Engineer: How does an antibody grip a helical surface where charged side chains, which favor water, sit among greasy ones that favor burial? Our target is a DksA-type zinc finger protein from Photobacterium: MTTSDKLYDQLQQRLEQEHGMLSRELKHEMLLNTLVPSATAIENAELSELIVMAKSSFIPNLFDLAARMERVDAAVCSVKLGMYGLCVDCEEEIALEDLEQDPAQPRCSSCREHSRYHHDS

The starting antibody Fv, numbered sequentially along each chain, is: VH: EVQLVQSGAEVKKPGASVKVSCKASGYSFKFQFMHWVRQAPGQGLEWIGYINPWSGRTTYRRKFQGRVTMTADTSTSTVYMELSSLRSEDTAVYYCAREDVKTDYIILDYWGQGTLVTVSS VL: DVQVTQSPSSLSASVGDRVTITCRSSQSALYSNGKNRLSWYLHKPGKAPQLLIYEASTRASGVPDRFSGSGSGTDFTLTISSLQPEDFATYYCQQDDDFIVTFGQGTKVEIK

Predicted structure:
């Protein structure tokens, strides 16, 4: 396994670990705030449905948790598609330094700066 | 390599408290839940609860609610379990165990060596 | 709370024997994704417990082929196809509901 392969494997492990942790916290918070009637209802729901419900709840910490969950989930999906580390806007590689800071980073620095001019992000 | 190293054996009198430590290494401490499980002499494994080191959130089995406190120190990658109002039936080996959060299921993949707590007058 | 019952509580067997341990739960472990949230652990005196099987039938890394898990819903089985001297231990099944972990009471396997 090359040095580059080892670094991407470590980033993927961090993503999967954060994804699992966030999933457990989101489900717990949704039950505590009575957004779902039971643990069984949570287990039968799609993750996307839980994220939408949590973001629509207008509970600030639940919104933040769901927003992070959504971003991490998208990054995990990009790993499964063989597209991890590519900017979602321009498809250029995201700098490894940026991915080490946040493994769920979706955009290269150029596209992040361009987005700020338009206030899209 | 993942390692969980626990503090040494304790001898306590009834009514006292005990605090057991579990120092983790070899993984991203803050993203993995830590569970505590005990085994009294001649008995099976008994789950006590878990802590999320990232948020400090805990969940305890009802029988231990009010007597157990779990804390985490991310700067030293150490989890603590404190059990108060000790009785002779609390004599047991106490294990910390890491949850593998890469799955949707609670899987305790790495365990500490155990800490014997003896409660006797 | 989920309650998990193992059978038998103990057994004695010879090297080479086929050993079967059952686990019954008061609440289905089968989830909407088709996976069962049921695990098996091995515990030897003086050592930490060791994960053997997760998702009812998937062997953990490094676990020999003689260990297999089966079952779905509320009834599960751990099978040791040809008992070895190192398999002398107590075996536990475990179920969870994301918040609470429940172990069976254990099955002690003694080698004659």
């Amino acid at each position: 396994m090359t040095t580059s392969d080892k670094l991407y494997d470590q980033l993927q492990q961090r993503l999967e670990q954060e994804h699992g942790m966030l999933s457990r916290e989101l489900k717990h918070e949704m039950l505590l705030n009575t957004l779902v009637p039971s643990a069984t209802a949570i287990e039968n729901a799609e993750l996307s449905e839980l994220i939408v419900m949590a973001k629509s709840s207008f509970i600030p910490n639940l919104f933040d948790l769901a927003a992070r969950m959504e971003r991490v989930d998208a990054a995990v999906c990009s790993v499964k598609l063989g597209m991890y580390g590519l900017c979602v806007d321009c498809e250029e590689e995201i700098a490894l330094e940026d991915l080490e800071q946040d493994p769920a980073q979706p955009r290269c620095s150029s596209c992040r700066e361009h987005s700020r001019y338009h206030h899209d992000s | 390599e993942v390692q969980l190293v626990q503090s040494g054996a304790e001898v306590k009198k009834p009514g006292a408290s005990v605090k057991v430590s579990c120092k983790a290494s070899g993984y991203s401490f803050k993203f993995q839940f830590m569970h505590w499980v005990r085994q009294a002499p001649g008995q099976g494994l008994e789950w006590i609860g878990y802590i999320n080191p990232w948020s400090g959130r805990t969940t305890y089995r009802r029988k231990f609610q009010g007597r157990v406190t779990m804390t985490a120190d991310t700067s030293t990658s150490t989890v603590y379990m404190e059990l108060s109002s000790l009785r002779s039936e609390d004599t047991a080996v106490y294990y910390c165990a890491r949850e593998d959060v890469k799955t949707d299921y609670i899987i305790l993949d790495y365990w500490g060596q155990g800490t014997l707590v003896t409660v006797s007058s | 709370d989920v309650q998990v019952t193992q059978s038998p509580s103990s057994l004695s067997a010879s090297v080479g024997d086929r050993v079967t341990i059952t686990c019954r739960s008061s609440q289905s472990a089968l989830y909407s994704n088709g996976k069962n949230r049921l695990s098996w652990y091995l515990h030897k005196p003086g050592k930490a417990p060791q994960l053997l099987i997760y998702e009812a039938s998937t062997r953990a890394s490094g676990v020999p082929d003689r260990f297999s898990g089966s079952g779905s819903g509320t009834d599960f089985t751990l099978t040791i196809s040809s008992l070895q001297p190192e398999d002398f231990a107590t075996y536990y099944c475990q179920q969870d509901d994301d918040f609470i972990v429940t172990f069976g009471q254990g099955t002690k396997v003694e080698i004659k």

Analyst: Every structure and binding effect here is a prediction, and none is a measurement. Initially, heavy-chain loops cover the target from Gln17 to Glu29, while the light chain reaches toward Leu31 and Glu43. Each mutant is compared with the parent, meaning the best design so far.

Engineer: Does heavy-chain p.Gln32Phe help or harm binding?

Analyst: It is predicted to help. This CDR-H1 position rests against target Gln17 before and after, so the ring may simply offer a broader surface. Light-chain Ser32 also gains hydrogen bonding to target Glu43, and light-chain Asp98 no longer crowds that like charge. This mutant becomes the parent.

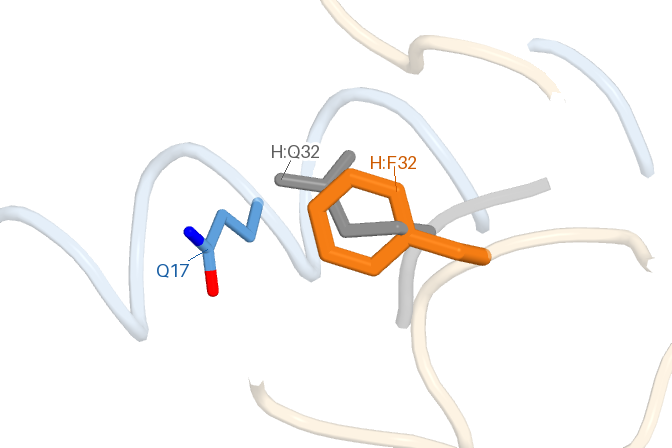
Heavy-chain p.Gln32Phe beside target Gln17, with the old side chain gray, the new one orange and target residues blue. The close-ups each come from a single predicted structure, whose polar contacts are dashed; the text follows the consensus of the predictions, so the two can differ.

Engineer: Would heavy-chain p.Ser28Asn/light-chain p.Asp98Glu outcompete the parent?

Analyst: Yes, it is expected to. Heavy-chain Asn28 preserves serine's hydrogen bond to target Gln17. In CDR-L3, position 98 trades a backbone hydrogen bond to target Arg24 for packing against Leu31 and Ala39, perhaps through glutamate's longer reach. Both swaps carry forward, though neither can be credited alone.

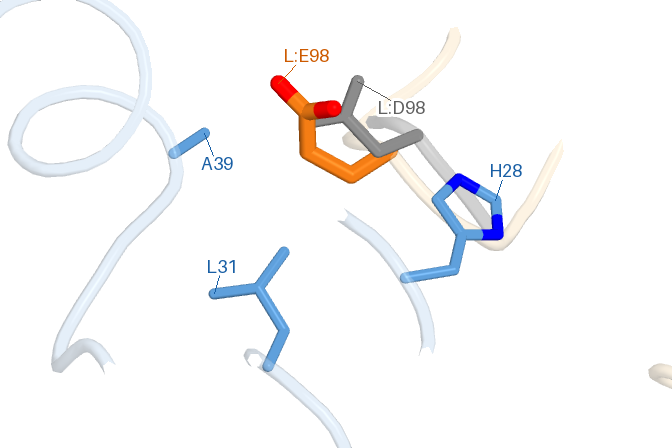
Light-chain p.Asp98Glu with target His28, Leu31 and Ala39.

Engineer: Is binding enhanced by heavy-chain p.Phe33Asp/p.Val101Ser?

Analyst: No, predicted binding is greatly diminished. Heavy-chain Phe33 lies against target Met21 and Arg24, whereas aspartate puts a negative charge near target Glu25. In CDR-H3, serine only grazes target Gln17 and Gly20, where valine fits closely. Repulsion and lost packing probably combine. The parent stays.

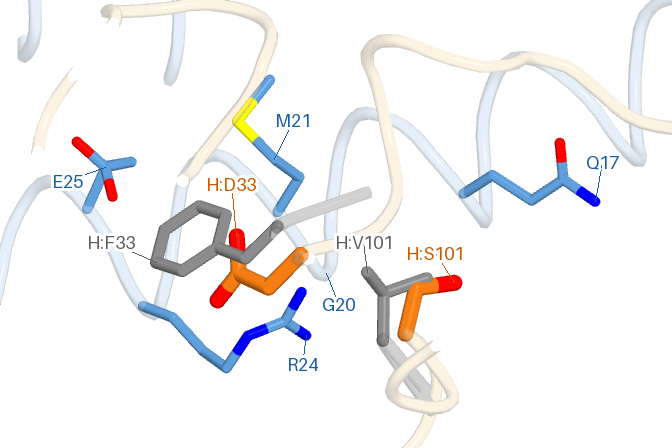
Heavy-chain p.Phe33Asp/p.Val101Ser with target Gln17, Gly20, Met21, Arg24 and Glu25.

Engineer: Does heavy-chain p.His35Asp/light-chain p.Glu98Ile bind more tightly?

Analyst: No, modelled binding is weaker. Light-chain Ile98 keeps target Ala39, exchanges Leu31 for Glu43 and recovers the backbone bond to Arg24, while light-chain Ser32 loses its backbone bond to target Glu43. Heavy-chain position 35 has no stable target contact either way, so any effect there is presumably indirect. Neither swap is kept.

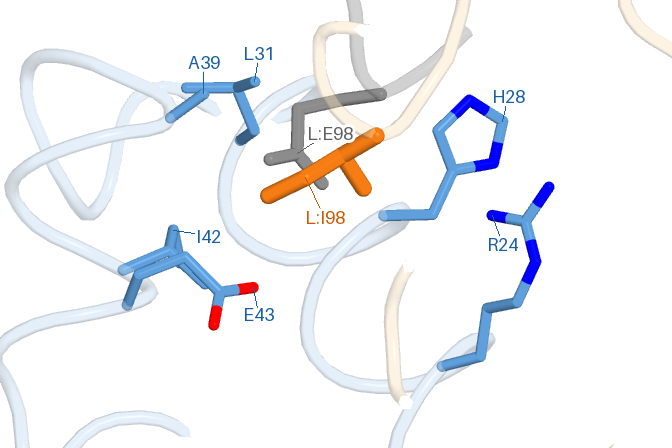
Light-chain p.Glu98Ile with target Arg24, Leu31, Ala39 and Glu43.

Engineer: Tell me plainly whether heavy-chain p.Trp54Arg/p.Glu99Pro helps or harms.

Analyst: It harms predicted binding severely. In the parent, Trp54 in CDR-H2 covers target Met21, Leu22 and Leu65, and Glu99 in CDR-H3 forms a salt bridge with target Arg24. The mutant cannot be placed reliably, so its contacts are unknown. Arginine would seem ill suited to that greasy patch, and proline cannot supply the charge.

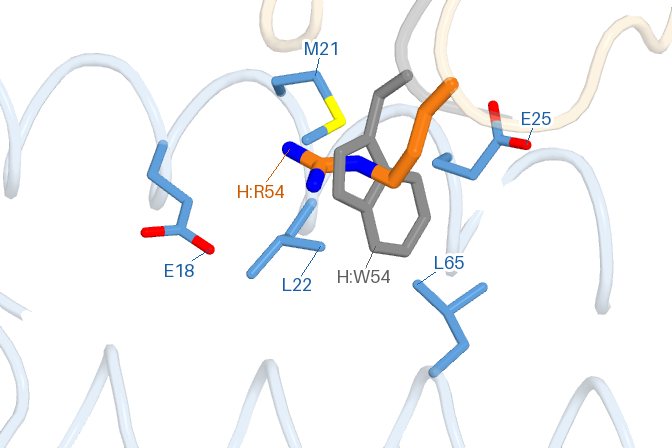
Heavy-chain p.Trp54Arg, overlaid on the parent's pose, with target Met21, Leu22 and Leu65.

Engineer: Would heavy-chain p.Asn52Phe/p.Val101Asn beat the parent to the target?

Analyst: No, it is expected to lose badly. Again, no trustworthy bound arrangement emerges. Phenylalanine cannot reproduce the hydrogen bond from heavy-chain Asn52, in CDR-H2, to target Glu25, and asparagine may be too polar to replace valine against target Gln17 and Gly20.

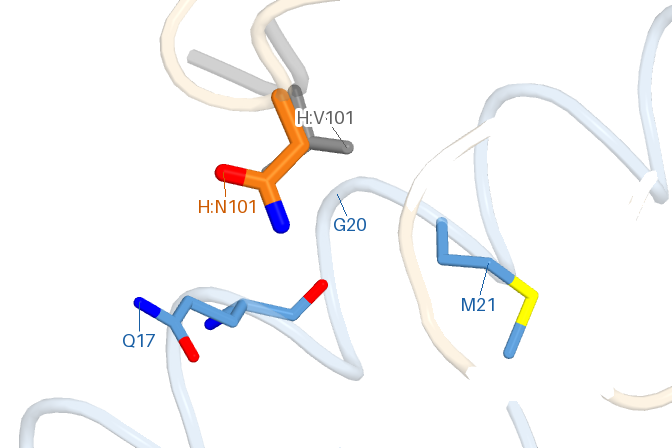
Heavy-chain p.Val101Asn, overlaid on the parent's pose, with target Gln17, Gly20 and Met21.

Engineer: Does heavy-chain p.Glu99Gly/p.Val101Asn enhance binding?

Analyst: No, computed binding is diminished. Glycine gives up the salt bridge to target Arg24, and asparagine keeps target Gly20 but loses Gln17. Light-chain Glu98 also comes near the like charge of target Glu43. A new backbone hydrogen bond from heavy-chain Asp104 to target Arg24 apparently cannot compensate.

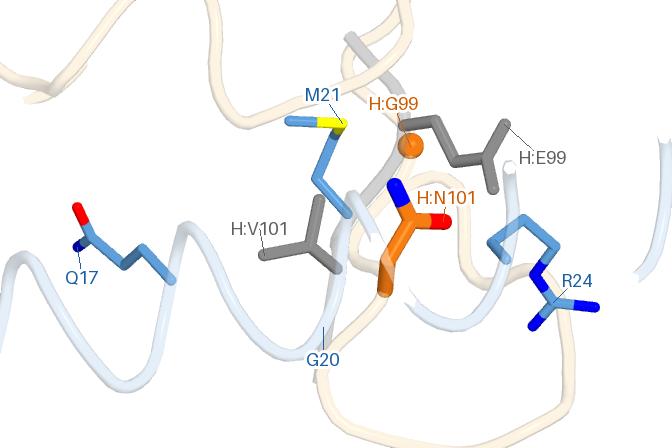
Heavy-chain p.Glu99Gly/p.Val101Asn with target Gln17, Gly20, Met21 and Arg24.

Engineer: Is heavy-chain p.Asn28Asp/p.Phe31Ile a tighter binder than the parent?

Analyst: No, it is predicted to be far weaker. In CDR-H1, aspartate loses the hydrogen bond to target Gln17 and merely brushes Arg14. Isoleucine retains phenylalanine's target partners, Gln17 and Glu18, and adds Met21. The lost bond or the lost flat ring could be responsible, but this pair cannot separate them.

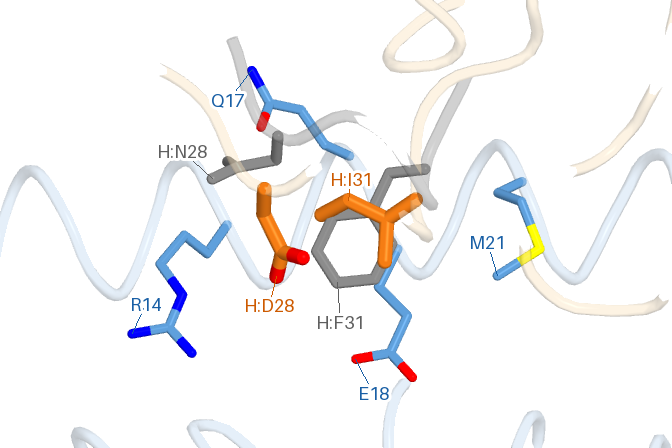
Heavy-chain p.Asn28Asp/p.Phe31Ile with target Arg14, Gln17, Glu18 and Met21.

Engineer: Does heavy-chain p.Phe33Leu help or harm?

Analyst: It does great harm to modelled binding. Leucine still meets target Arg24 but loses Met21. Heavy-chain Asn28 also loses its hydrogen bond to target Gln17, and heavy-chain Asp104 its salt bridge to target Lys27. Greasiness alone seems insufficient, and the ring's shape may help seat the surrounding loops.

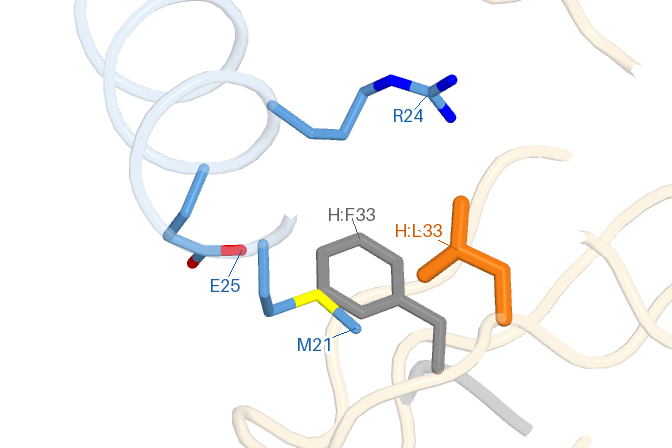
Heavy-chain p.Phe33Leu with target Met21, Arg24 and Glu25.

Engineer: Would heavy-chain p.Trp54Thr/light-chain p.Phe99Ser outcompete the parent?

Analyst: No, the prediction puts it far behind. Threonine leaves the target's Met21, Leu22 and Leu65 patch without tryptophan's cover. Light-chain Phe99 leans on target His28 and Leu31, while serine scarcely reaches His28. Heavy-chain Arg57 also loses its hold on target Glu25. Removing both rings probably sacrifices too much nonpolar burial, and the parent stands.

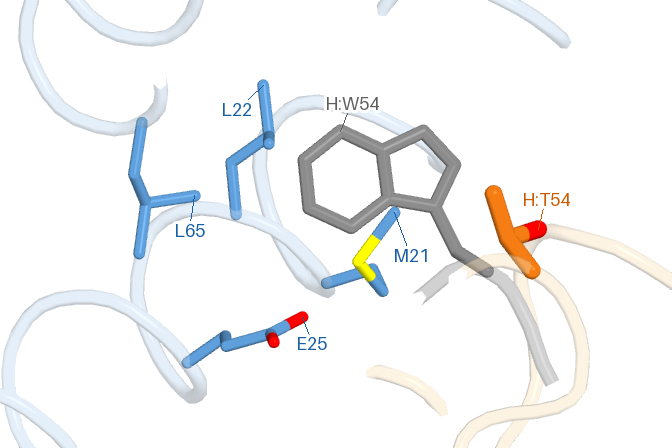
Heavy-chain p.Trp54Thr with target Met21, Leu22, Glu25 and Leu65.

Engineer: Is binding enhanced by heavy-chain p.Arg57Ser/light-chain p.Asp97Glu?

Analyst: Yes, predicted binding is enhanced. In CDR-H2, arginine's salt bridges to target Glu25 and Glu29 and its contact with His28 give way to a serine hydrogen bond to Glu25. Light-chain position 97, previously without a steady partner, just skims target Ala39. Heavy-chain Tyr50 gains packing against target Arg24, and light-chain Ser32 bonds to the backbone of target Glu43. These contacts don't readily explain the gain. Both swaps enter the parent.

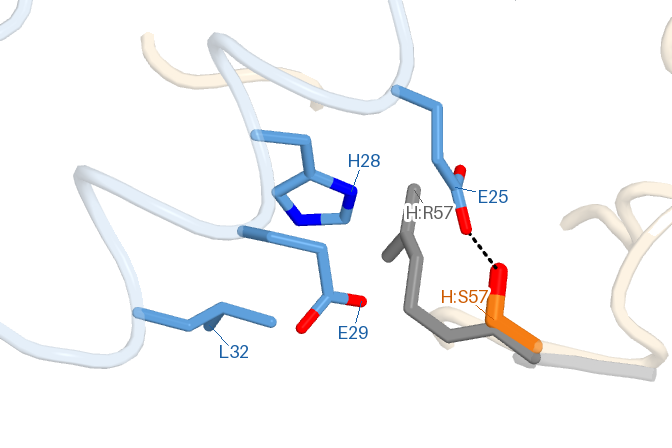
Heavy-chain p.Arg57Ser with target Glu25, His28, Glu29 and Leu32.

Engineer: Does heavy-chain p.Phe31Asp/p.Ser57Arg bind more tightly?

Analyst: No, computed binding is much weaker. Heavy-chain Phe31 spans target Arg14, Gln17, Glu18 and Met21, while aspartate keeps only Gln17. Arginine regains its salt bridges, but target Glu25 loses packing from heavy-chain Asn52 and a hydrogen bond from heavy-chain Ser55. Since earlier parents tolerate arginine, I suspect the missing ring, although both swaps may contribute.

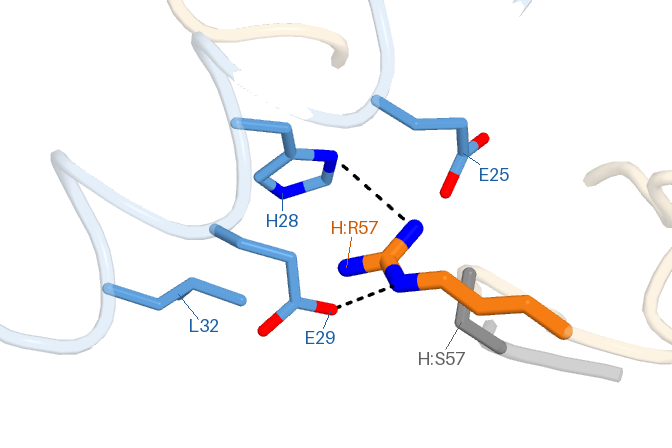
Heavy-chain p.Ser57Arg with target Glu25, His28, Glu29 and Leu32.

Engineer: Does heavy-chain p.Asn52Phe alone help or harm?

Analyst: It harms predicted binding greatly. Asparagine nestles against target Glu25 and hydrogen-bonds to it, whereas the mutant has no dependable placement to inspect. A bulky ring plausibly crowds the site and deprives that carboxylate of a partner. This swap could by itself account for the earlier result with heavy-chain p.Val101Asn.

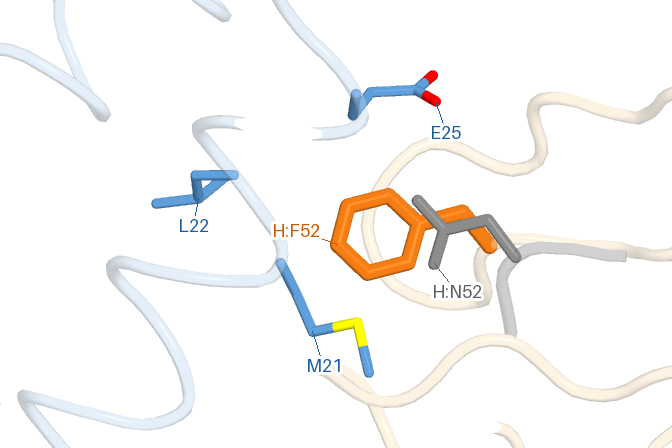
Heavy-chain p.Asn52Phe, overlaid on the parent's pose, with target Met21, Leu22 and Glu25.

Engineer: Would heavy-chain p.Tyr50Asn outcompete the parent?

Analyst: Yes, it is expected to, and it is kept. This CDR-H2 tyrosine hydrogen-bonds to target Arg24 and His28 and presses against Arg24, which asparagine hardly reaches. Heavy-chain Ser57 gains a hydrogen bond to target Glu29, while heavy-chain Phe33 slips off target Met21. A smaller residue may let the loop settle differently, but the contacts leave the cause unclear.

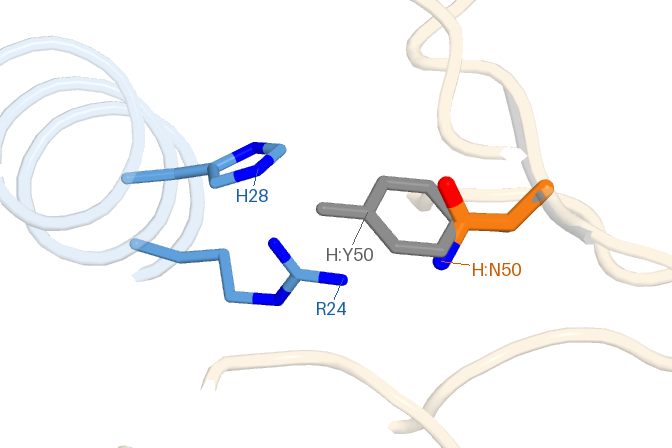
Heavy-chain p.Tyr50Asn with target Arg24 and His28.

Engineer: Which design comes out best overall?

Analyst: The one carrying heavy-chain p.Ser28Asn/p.Gln32Phe/p.Tyr50Asn/p.Arg57Ser and light-chain p.Asp97Glu/p.Asp98Glu. It is predicted to bind far better than the start, with a confidently modelled interface. Its sequence is: VH: EVQLVQSGAEVKKPGASVKVSCKASGYNFKFFFMHWVRQAPGQGLEWIGNINPWSGSTTYRRKFQGRVTMTADTSTSTVYMELSSLRSEDTAVYYCAREDVKTDYIILDYWGQGTLVTVSS VL: DVQVTQSPSSLSASVGDRVTITCRSSQSALYSNGKNRLSWYLHKPGKAPQLLIYEASTRASGVPDRFSGSGSGTDFTLTISSLQPEDFATYYCQQDEEFIVTFGQGTKVEIK

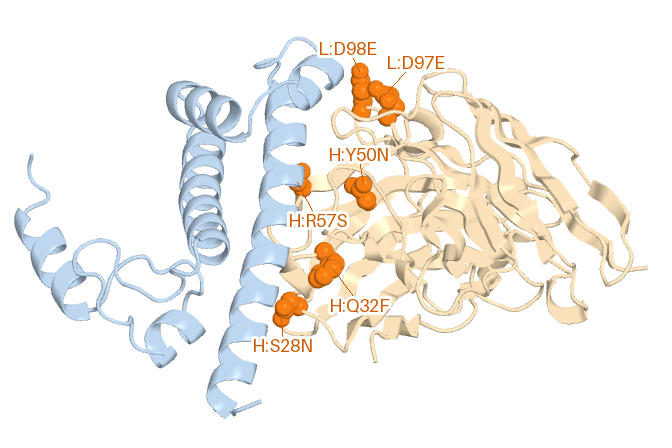
The whole final complex, with the target pale blue, the binder pale orange and side chains that differ from the start as orange spheres.

Engineer: So what does this target want from a binder?

Analyst: The predictions favor aromatic cover: heavy-chain Phe31 and Phe32 around target Gln17, heavy-chain Phe33 against target Arg24, heavy-chain Trp54 over target Met21, Leu22 and Leu65, and light-chain Phe99 on target His28 and Leu31. Compact, nonpolar heavy-chain Val101 fits against target Gly20.

They also favor well-placed polar partners: heavy-chain Asn28 for target Gln17, heavy-chain Asn52 for target Glu25, and acidic heavy-chain Glu99 for target Arg24. Small polar residues suit heavy-chain positions 50 and 57, alongside glutamates at light-chain 97 and 98, so extra salt bridges are no guarantee of better predicted binding.

They disfavor trimming those covering rings, putting acids at heavy-chain 28, 31 or 33, or placing a bulky ring at heavy-chain 52. The evidence is cleanest at heavy-chain 32, 33, 50 and 52, where swaps appear alone. Elsewhere, these preferences are inferred from paired swaps.